Nanobody variants against a cyanobacterial antibiotic biosynthesis monooxygenase domain protein

The target is an antibiotic biosynthesis monooxygenase domain protein from Cyanobacteriota.

Target sequence: MVNTKIRVLARVVAHPGKEEKLKALLLEIVEATRKEPGCITYELLQSPAIPTEFAFVAEWESEQAWRVHLDSAHIQQAFLEGEELFASPPDIRHYVLLA

Starting nanobody sequence: EVQLVESGGGVVQPGGSLRLSCAASGFSFTFYQMYWYRQAAGIERELIASIYFSGATQYVDSVKGRFTISRDNSENTMYLQMNSLRAEDTGLYYCAKASKYIFVNMIIKNPDVDVWGQGTLVTVSS

The two are predicted to dock like this:
């Protein structure tokens, strides 16, 4: 219970024409995040049909590790830089695995 | 430059209503959680209402059911509708901007604030 693993799904959408810049920013996030304590997996996806749509799919050792990640300097800075690239605020949700 | 400008304060009778506005500029308003605080004479500022970018809201018990926080992201403006006002509601009302992105709905009792408005005075007196 105290260290329940969680799964995280996040949807991030670029303004039209900003998808390459956003992709570069998100790839930097992946590289840094994979080094963080408690990060089990961290993957970035792009929709082939809608190239402005990206998703993160991640697994963390605990909700605490994930919350430390969200408060980290590199995530806060990356989202500040991304304000002009995101078409809408990123949609980030966490879950416990049931099956 | 980040600026928050409150307006709509005034003198009102007990049981009356006021609507406060907070005009925001100099940042991407849509992306940030925003707050209303109030300060009565001789008391520390108190968080009274919060609103996420999604429209989700939180209130302290003393105003719940009487005050409604809202935002218009297209106008970069936050509002506080205050109904059923009481003498205890007298004070300076401040809008405030969160210092960090808050990505998930969380109850935050003592948020980090990086920018305050100048305040607008609400006086409830008979």
């Amino acid at each position: 219970m105290v260290n329940t693993k969680i799964r995280v799904l996040a949807r991030v959408v670029a303004h039209p024409g900003k998808e390459e810049k956003l992709k570069a920013l998100l790839l930097e996030i992946v590289e840094a995040t994979r080094k963080e304590p408690g990060c089990i997996t961290y993957e970035l996806l792009q929709s082939p049909a809608i190239p402005t749509e990206f998703a993160f799919v991640a697994e963390w050792e605990s909700e605490q590790a994930w919350r430390v990640h969200l408060d980290s300097a590199h995530i806060q800075q990356a989202f500040l830089e991304g304000e002009e690239l995101f078409a809408s605020p990123p949609d980030i949700r966490h879950y416990v695995l049931l099956a | 430059e980040v600026q928050l400008v409150e307006s709509g304060g005034g003198v009102v009778q007990p049981g009356g209503s006021l609507r406060l506005s907070c005009a925001a500029s100099g940042f991407s308003f849509t992306f940030y959680q925003m707050y209303w605080y109030r300060q009565a004479a001789g008391i520390e500022r108190e968080l009274i209402a919060s609103i996420y970018f999604s429209g989700a809201t939180q209130y302290v018990d003393s105003v719940k059911g009487r005050f409604t926080i809202s935002r218009d992201n297209s106008e970069n403006t936050m509002y506080l509708q205050m109904n059923s006002l009481r003498a205890e509601d007298t004070g300076l009302y401040y809008c405030a901007k969160a210092s960090k992105y808050i990505f998930v709905n969380m109850i935050i009792k003592n948020p980090d604030v990086d920018v305050w408005g100048q305040g607008t005075l609400v006086t409830v007196s008979s």

All structures and outcomes described here come from computation, and none from measurement.

The first step, F53→D in the binder's CDR2, gives a predicted loss. The phenylalanine rests against P89 in a target loop, whereas the aspartate variant cannot be placed reliably on the target. A proline ring offers a nonpolar surface and nothing to compensate a charge, which probably makes it a poor neighbour for a carboxylate. The starting design remains the parent, the best variant so far and the one on which the next substitution is made.

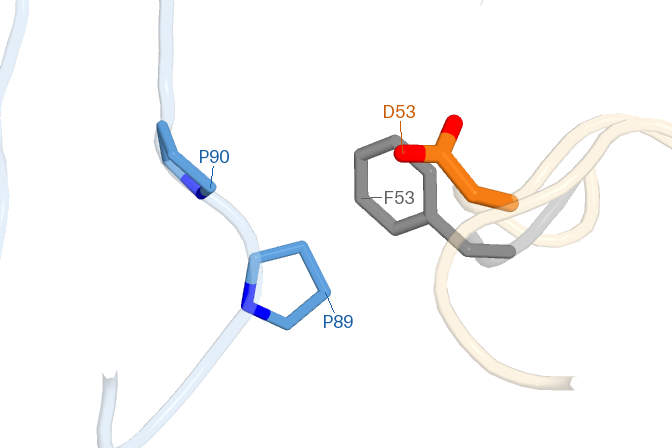
F53→D beside target P89 and P90, with the old side chain in gray, the new one in orange and target residues in blue. These views use one predicted model apiece and draw its polar contacts as dashes; only those that persist from model to model count as bonds in the text.

With S28→H in CDR1, predicted binding is essentially unchanged. The serine forms a hydrogen bond to target E83, while histidine lies against E83 and bonds to the adjacent E84. One polar contact with this acidic patch seems about as good as another, and the parent keeps its serine.

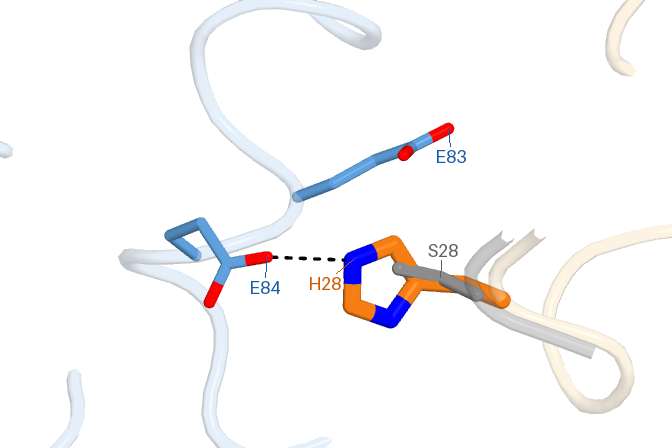
S28→H with target E83 and E84.

The CDR3 substitution V104→E is predicted to be tolerated. In this parent the valine only grazes target I92, and glutamate makes similarly faint contact with I92 and R93. A side chain so loosely engaged can presumably keep its charge in water. As there is no gain, valine stays.

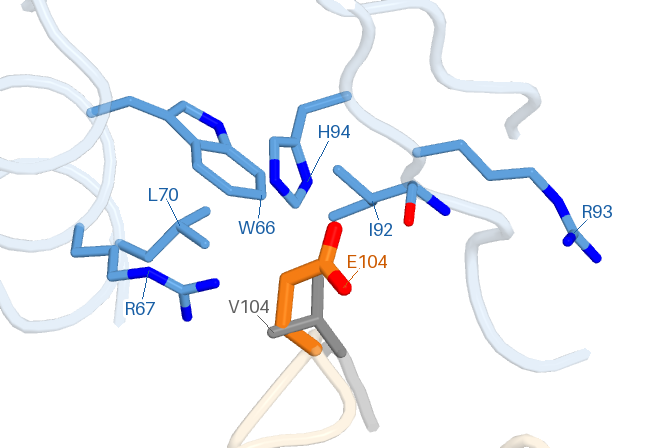
V104→E among target W66, R67, L70, I92, R93 and H94.

Y32→R, in CDR1, ranks level with the parent and is not adopted. The tyrosine's hydrogen bond to target E83 disappears, and arginine finds no lasting partner despite its complementary charge. Elsewhere, binder F53 gains contact with target F79, and binder Y101 with target Q76. Either the hydrogen bond is worth little or the new packing offsets its loss.

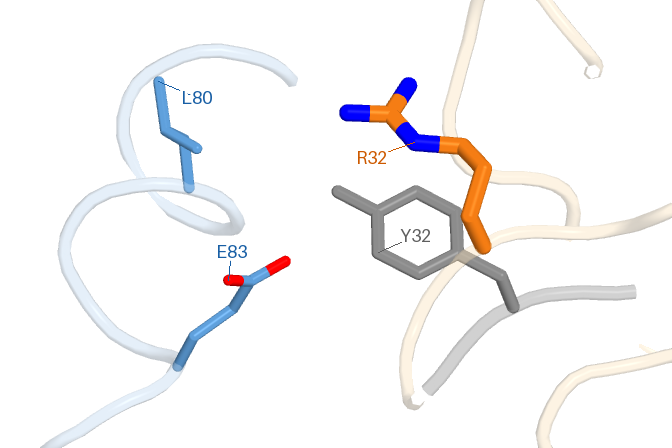
Y32→R near target L80 and E83.

Predicted affinity increases with N105→P in CDR3. Neither residue is in sustained contact with the target, but in the variant binder Y101 packs against target Q76, adding to the backbone hydrogen bond it already makes there. Proline restricts backbone rotation, so it may hold CDR3 in a shape that presents the neighbouring side chains well. This variant becomes the parent.

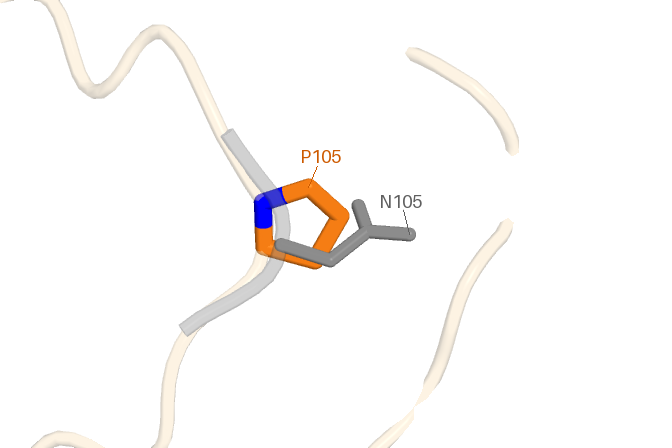
N105→P, with no target residue near enough to be drawn.

Y101→R, also in CDR3, brings a large predicted loss. Tyrosine lies along a helical stretch of the target, against Q76, F79, L80 and E83, with a hydrogen bond to E83 as well as the backbone bond to Q76. The arginine variant yields no dependable model of the complex. Although arginine could in principle pair with E83, its flexible, charged side chain is probably a poor replacement for a broad ring over F79 and L80. Tyrosine is retained.

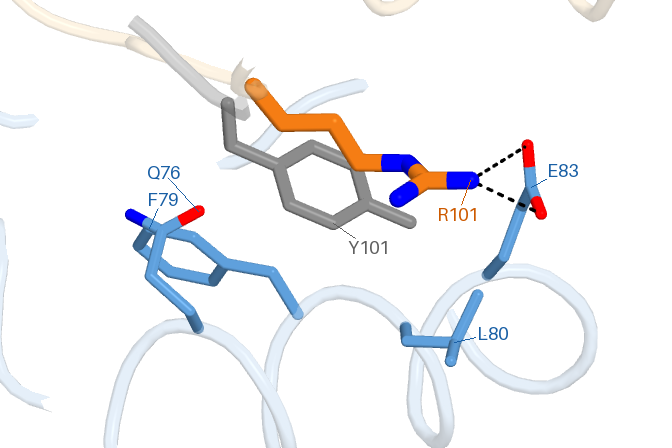
Y101→R against target Q76, F79, L80 and E83.

The next step repeats Y32→R on the parent carrying P105, and predicted binding is again unchanged. Arginine gives up the hydrogen bond to target E83 and makes no stable contact in return. This time the bond from binder S28 to E83 also goes, as does the packing of binder T30 on target P89. That all three can lapse at no evident cost suggests they are secondary contacts. The parent stays as it is.

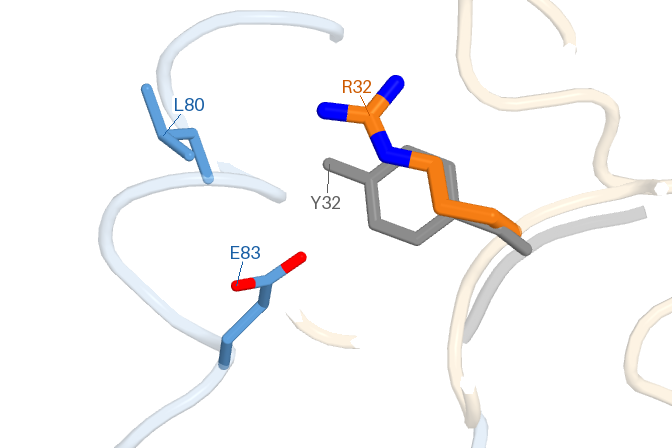
Y32→R in the P105 background, with target L80 and E83.

Removing the same side chain altogether, by Y32→G, is predicted to be tolerated. Target E83 loses its hydrogen bonds from both Y32 and S28 of the binder. Exposed hydrogen bonds often contribute little because water can satisfy the same groups, which would explain why residues as different as arginine and glycine are both accepted here. Y32 remains in the parent.

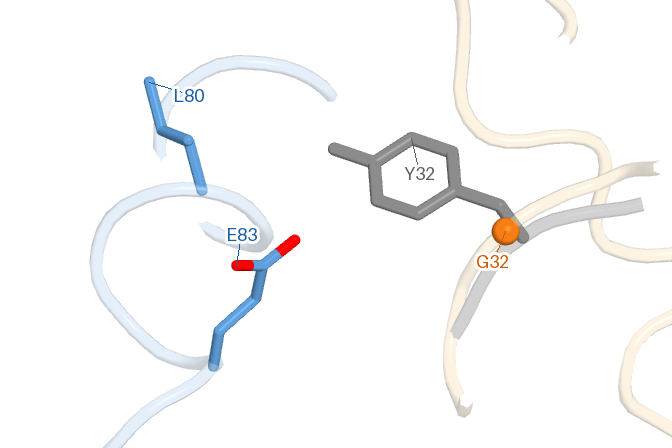
Y32→G near target L80 and E83.

F53→P in CDR2 produces a predicted gain. Like the phenylalanine, proline sits against target P89, though with a much smaller ring. The contacts of binder F103 change too: it leaves target L70 and I75 and settles against P89 and P90. A compact nonpolar residue at position 53 may preserve the local packing, as aspartate apparently cannot, while letting CDR3 approach the same target loop. P53 is carried forward with P105.

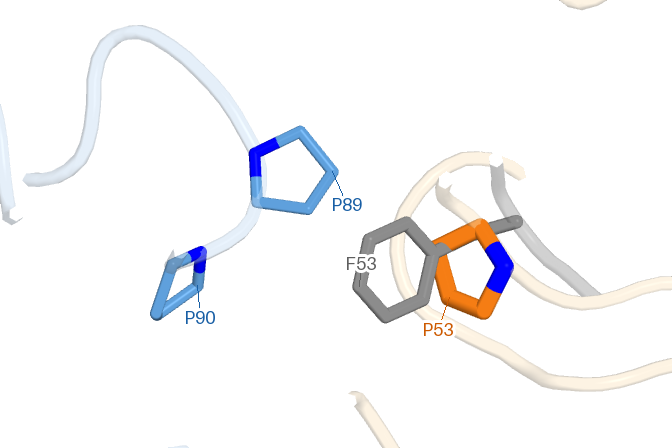
F53→P beside target P89 and P90.

The CDR3 variant F103→D ranks far worse than this new parent and is set aside. Phenylalanine touches target F79, P89, P90 and I92, a hydrophobic patch to which a helix, a loop and a strand all contribute. With aspartate, the prediction no longer settles on a convincing binding mode. The likely cause is twofold: a large nonpolar contact is removed, and a carboxylate would have to shed its water to occupy the same place.

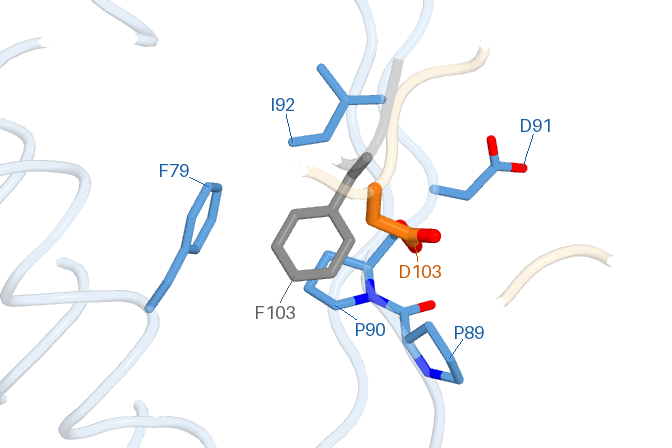
F103→D with target F79, P89, P90, D91 and I92.

Predicted binding is sharply reduced by V104→M. In the present parent, this CDR3 valine packs against target W66 and I92. Methionine keeps W66 but reaches to R67 and H94 in place of I92, and the adjacent binder F103 loses target P89 and P90. The longer side chain may therefore make its new contacts at its neighbour's expense. Glutamate's earlier neutrality belongs to a parent in which position 104 is hardly engaged, so the site seems to have become more selective as the interface has changed. Valine is kept.

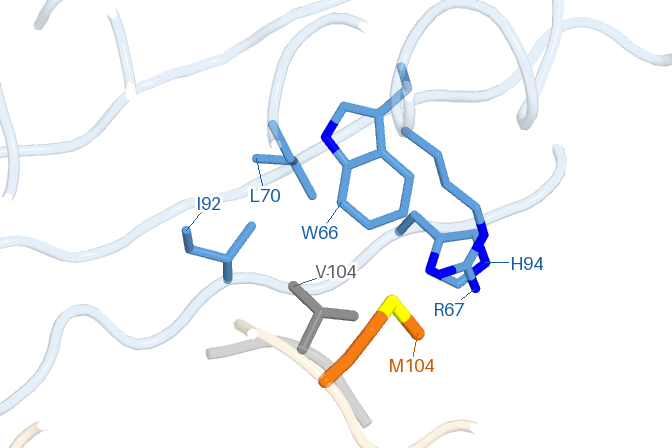
V104→M among target W66, R67, L70, I92 and H94.

F31→Y in CDR1 is predicted to be severely damaging. The phenylalanine fits against target E83 and the loop residues F86, S88 and P89, while the tyrosine variant has no trustworthy placement. The two differ by a single hydroxyl at the tip of the ring. Plausibly the site has no room for it, or buries it without a suitable hydrogen-bond partner. F31 stays.

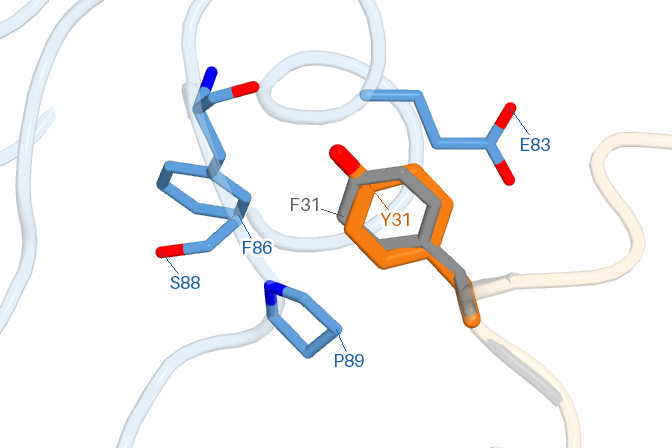
F31→Y, with the variant laid onto the parent's pose, beside target E83, F86, S88 and P89.

Predicted affinity decreases with M106→N in CDR3. Methionine packs against target R67, which the shorter asparagine scarcely reaches. Arginine is charged at its tip, but its methylene groups and flat guanidinium face can both support packing, and a long nonpolar side chain probably uses that surface better than a small amide. The parent retains methionine.

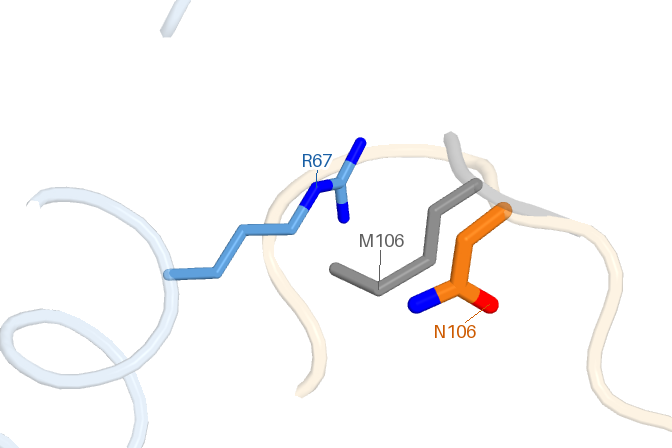
M106→N next to target R67.

Q33→A in CDR1 is predicted to be advantageous. Neither glutamine nor alanine touches the target consistently, so the contacts do not explain the gain. An effect on how the binder's own loops sit together is possible but conjectural. A33 joins P53 and P105 in the parent.

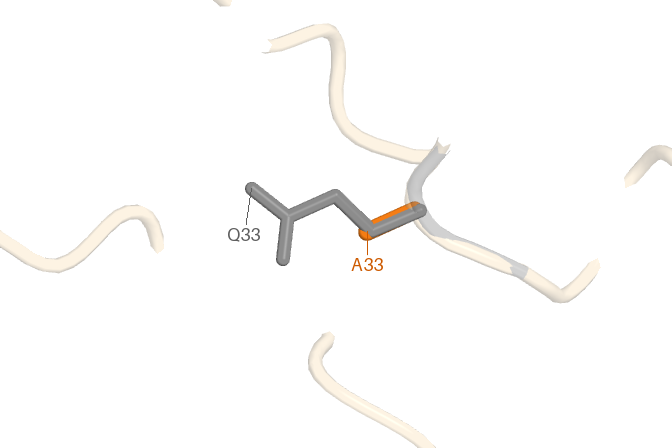
Q33→A, with no target residue close enough to appear.

With Y101→T in CDR3, predicted binding is greatly reduced. The tyrosine's packing across target Q76, F79, L80 and E83 and its two hydrogen bonds give way to a complex too uncertain to interpret. Threonine has a hydroxyl but is presumably too short to cover this surface. Taken with the arginine result, this suggests that the site needs the size and shape of the aromatic side chain, beyond a capacity for hydrogen bonding. The substitution is dropped.

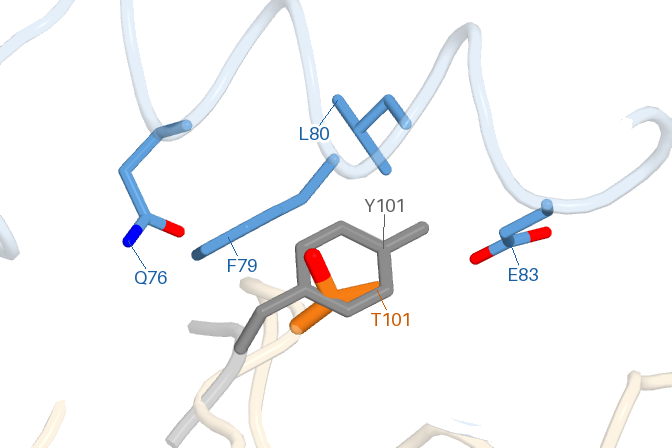
Y101→T against target Q76, F79, L80 and E83.

At the preceding CDR3 position, K100→H causes a large predicted loss. In the parent, lysine packs against target D71 and Q76 and forms a salt bridge with D71. Histidine touches both residues but makes a hydrogen bond in place of the salt bridge, and the binder shifts on the target. Binder T30 and P53 come away from target P89, while binder Y101 loses its backbone bond to Q76 and picks up target I92. Shorter and mostly uncharged at neutral pH, histidine may reach D71 only by drawing the rest of the interface out of register. Lysine remains.

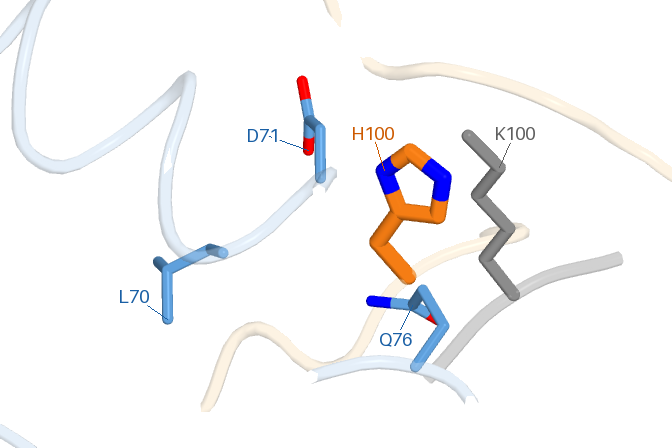
K100→H with target L70, D71 and Q76.

P53→N in CDR2 ranks far worse than the parent. Asparagine only brushes target P89, against which proline packs. Binder F103 also loses P89 and returns to target L70 and I75, binder V104 parts from L70, and the salt bridge between binder K100 and target D71 breaks. This partly reverses the rearrangement seen with F53→P. Since aspartate also gives a predicted loss here, position 53 appears to need a nonpolar surface facing P89, and its identity seems to affect how CDR3 is seated.

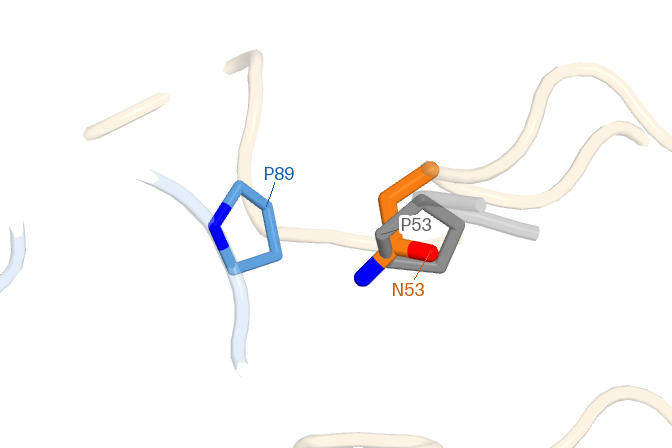
P53→N beside target P89.

The best design of the series is Q33→A/F53→P/N105→P, which ranks far better than the starting nanobody and has a confidently predicted interface.

Final sequence: EVQLVESGGGVVQPGGSLRLSCAASGFSFTFYAMYWYRQAAGIERELIASIYPSGATQYVDSVKGRFTISRDNSENTMYLQMNSLRAEDTGLYYCAKASKYIFVPMIIKNPDVDVWGQGTLVTVSS

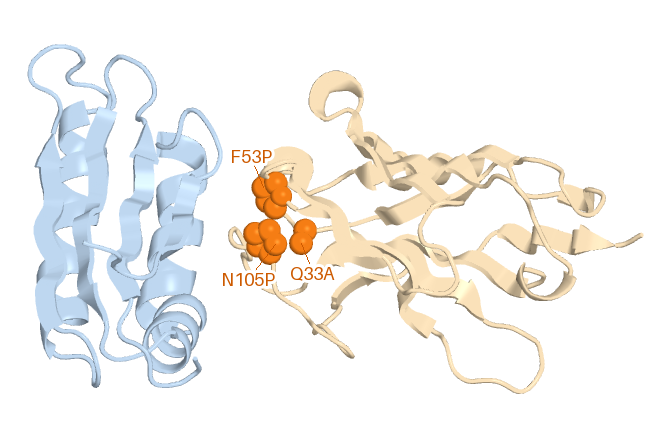
The whole final complex, with the target in pale blue, the binder in pale orange and the side chains of Q33→A/F53→P/N105→P as orange spheres.

Against this target, the predictions favor an interface built on three aromatic binder residues. Phenylalanine at 31 meets E83 and the target loop bearing F86, S88 and P89. Tyrosine at 101 covers the helical surface from Q76 to E83, and phenylalanine at 103 occupies the hydrophobic patch of F79, P89, P90 and I92. Around them, the preferred binder residues are lysine at 100 for a salt bridge to target D71, a compact valine at 104 against W66, L70 and I92, and methionine at 106 along R67. Proline is the best of the residues tried at 53, facing target P89. Proline at 105 and alanine at 33 are favored without steady contact with the target, perhaps through their effect on loop shape.

The predictions allow latitude at binder positions 28 and 32, whose hydrogen bonds to target E83 appear dispensable. They disfavor small polar or acidic residues at 53, 103 and 106, and removal of the ring at 101. They also disfavor the seemingly conservative substitutions F31→Y, K100→H and V104→M, which suggests that at these closely fitted positions a side chain must match in length and shape as well as in chemical class.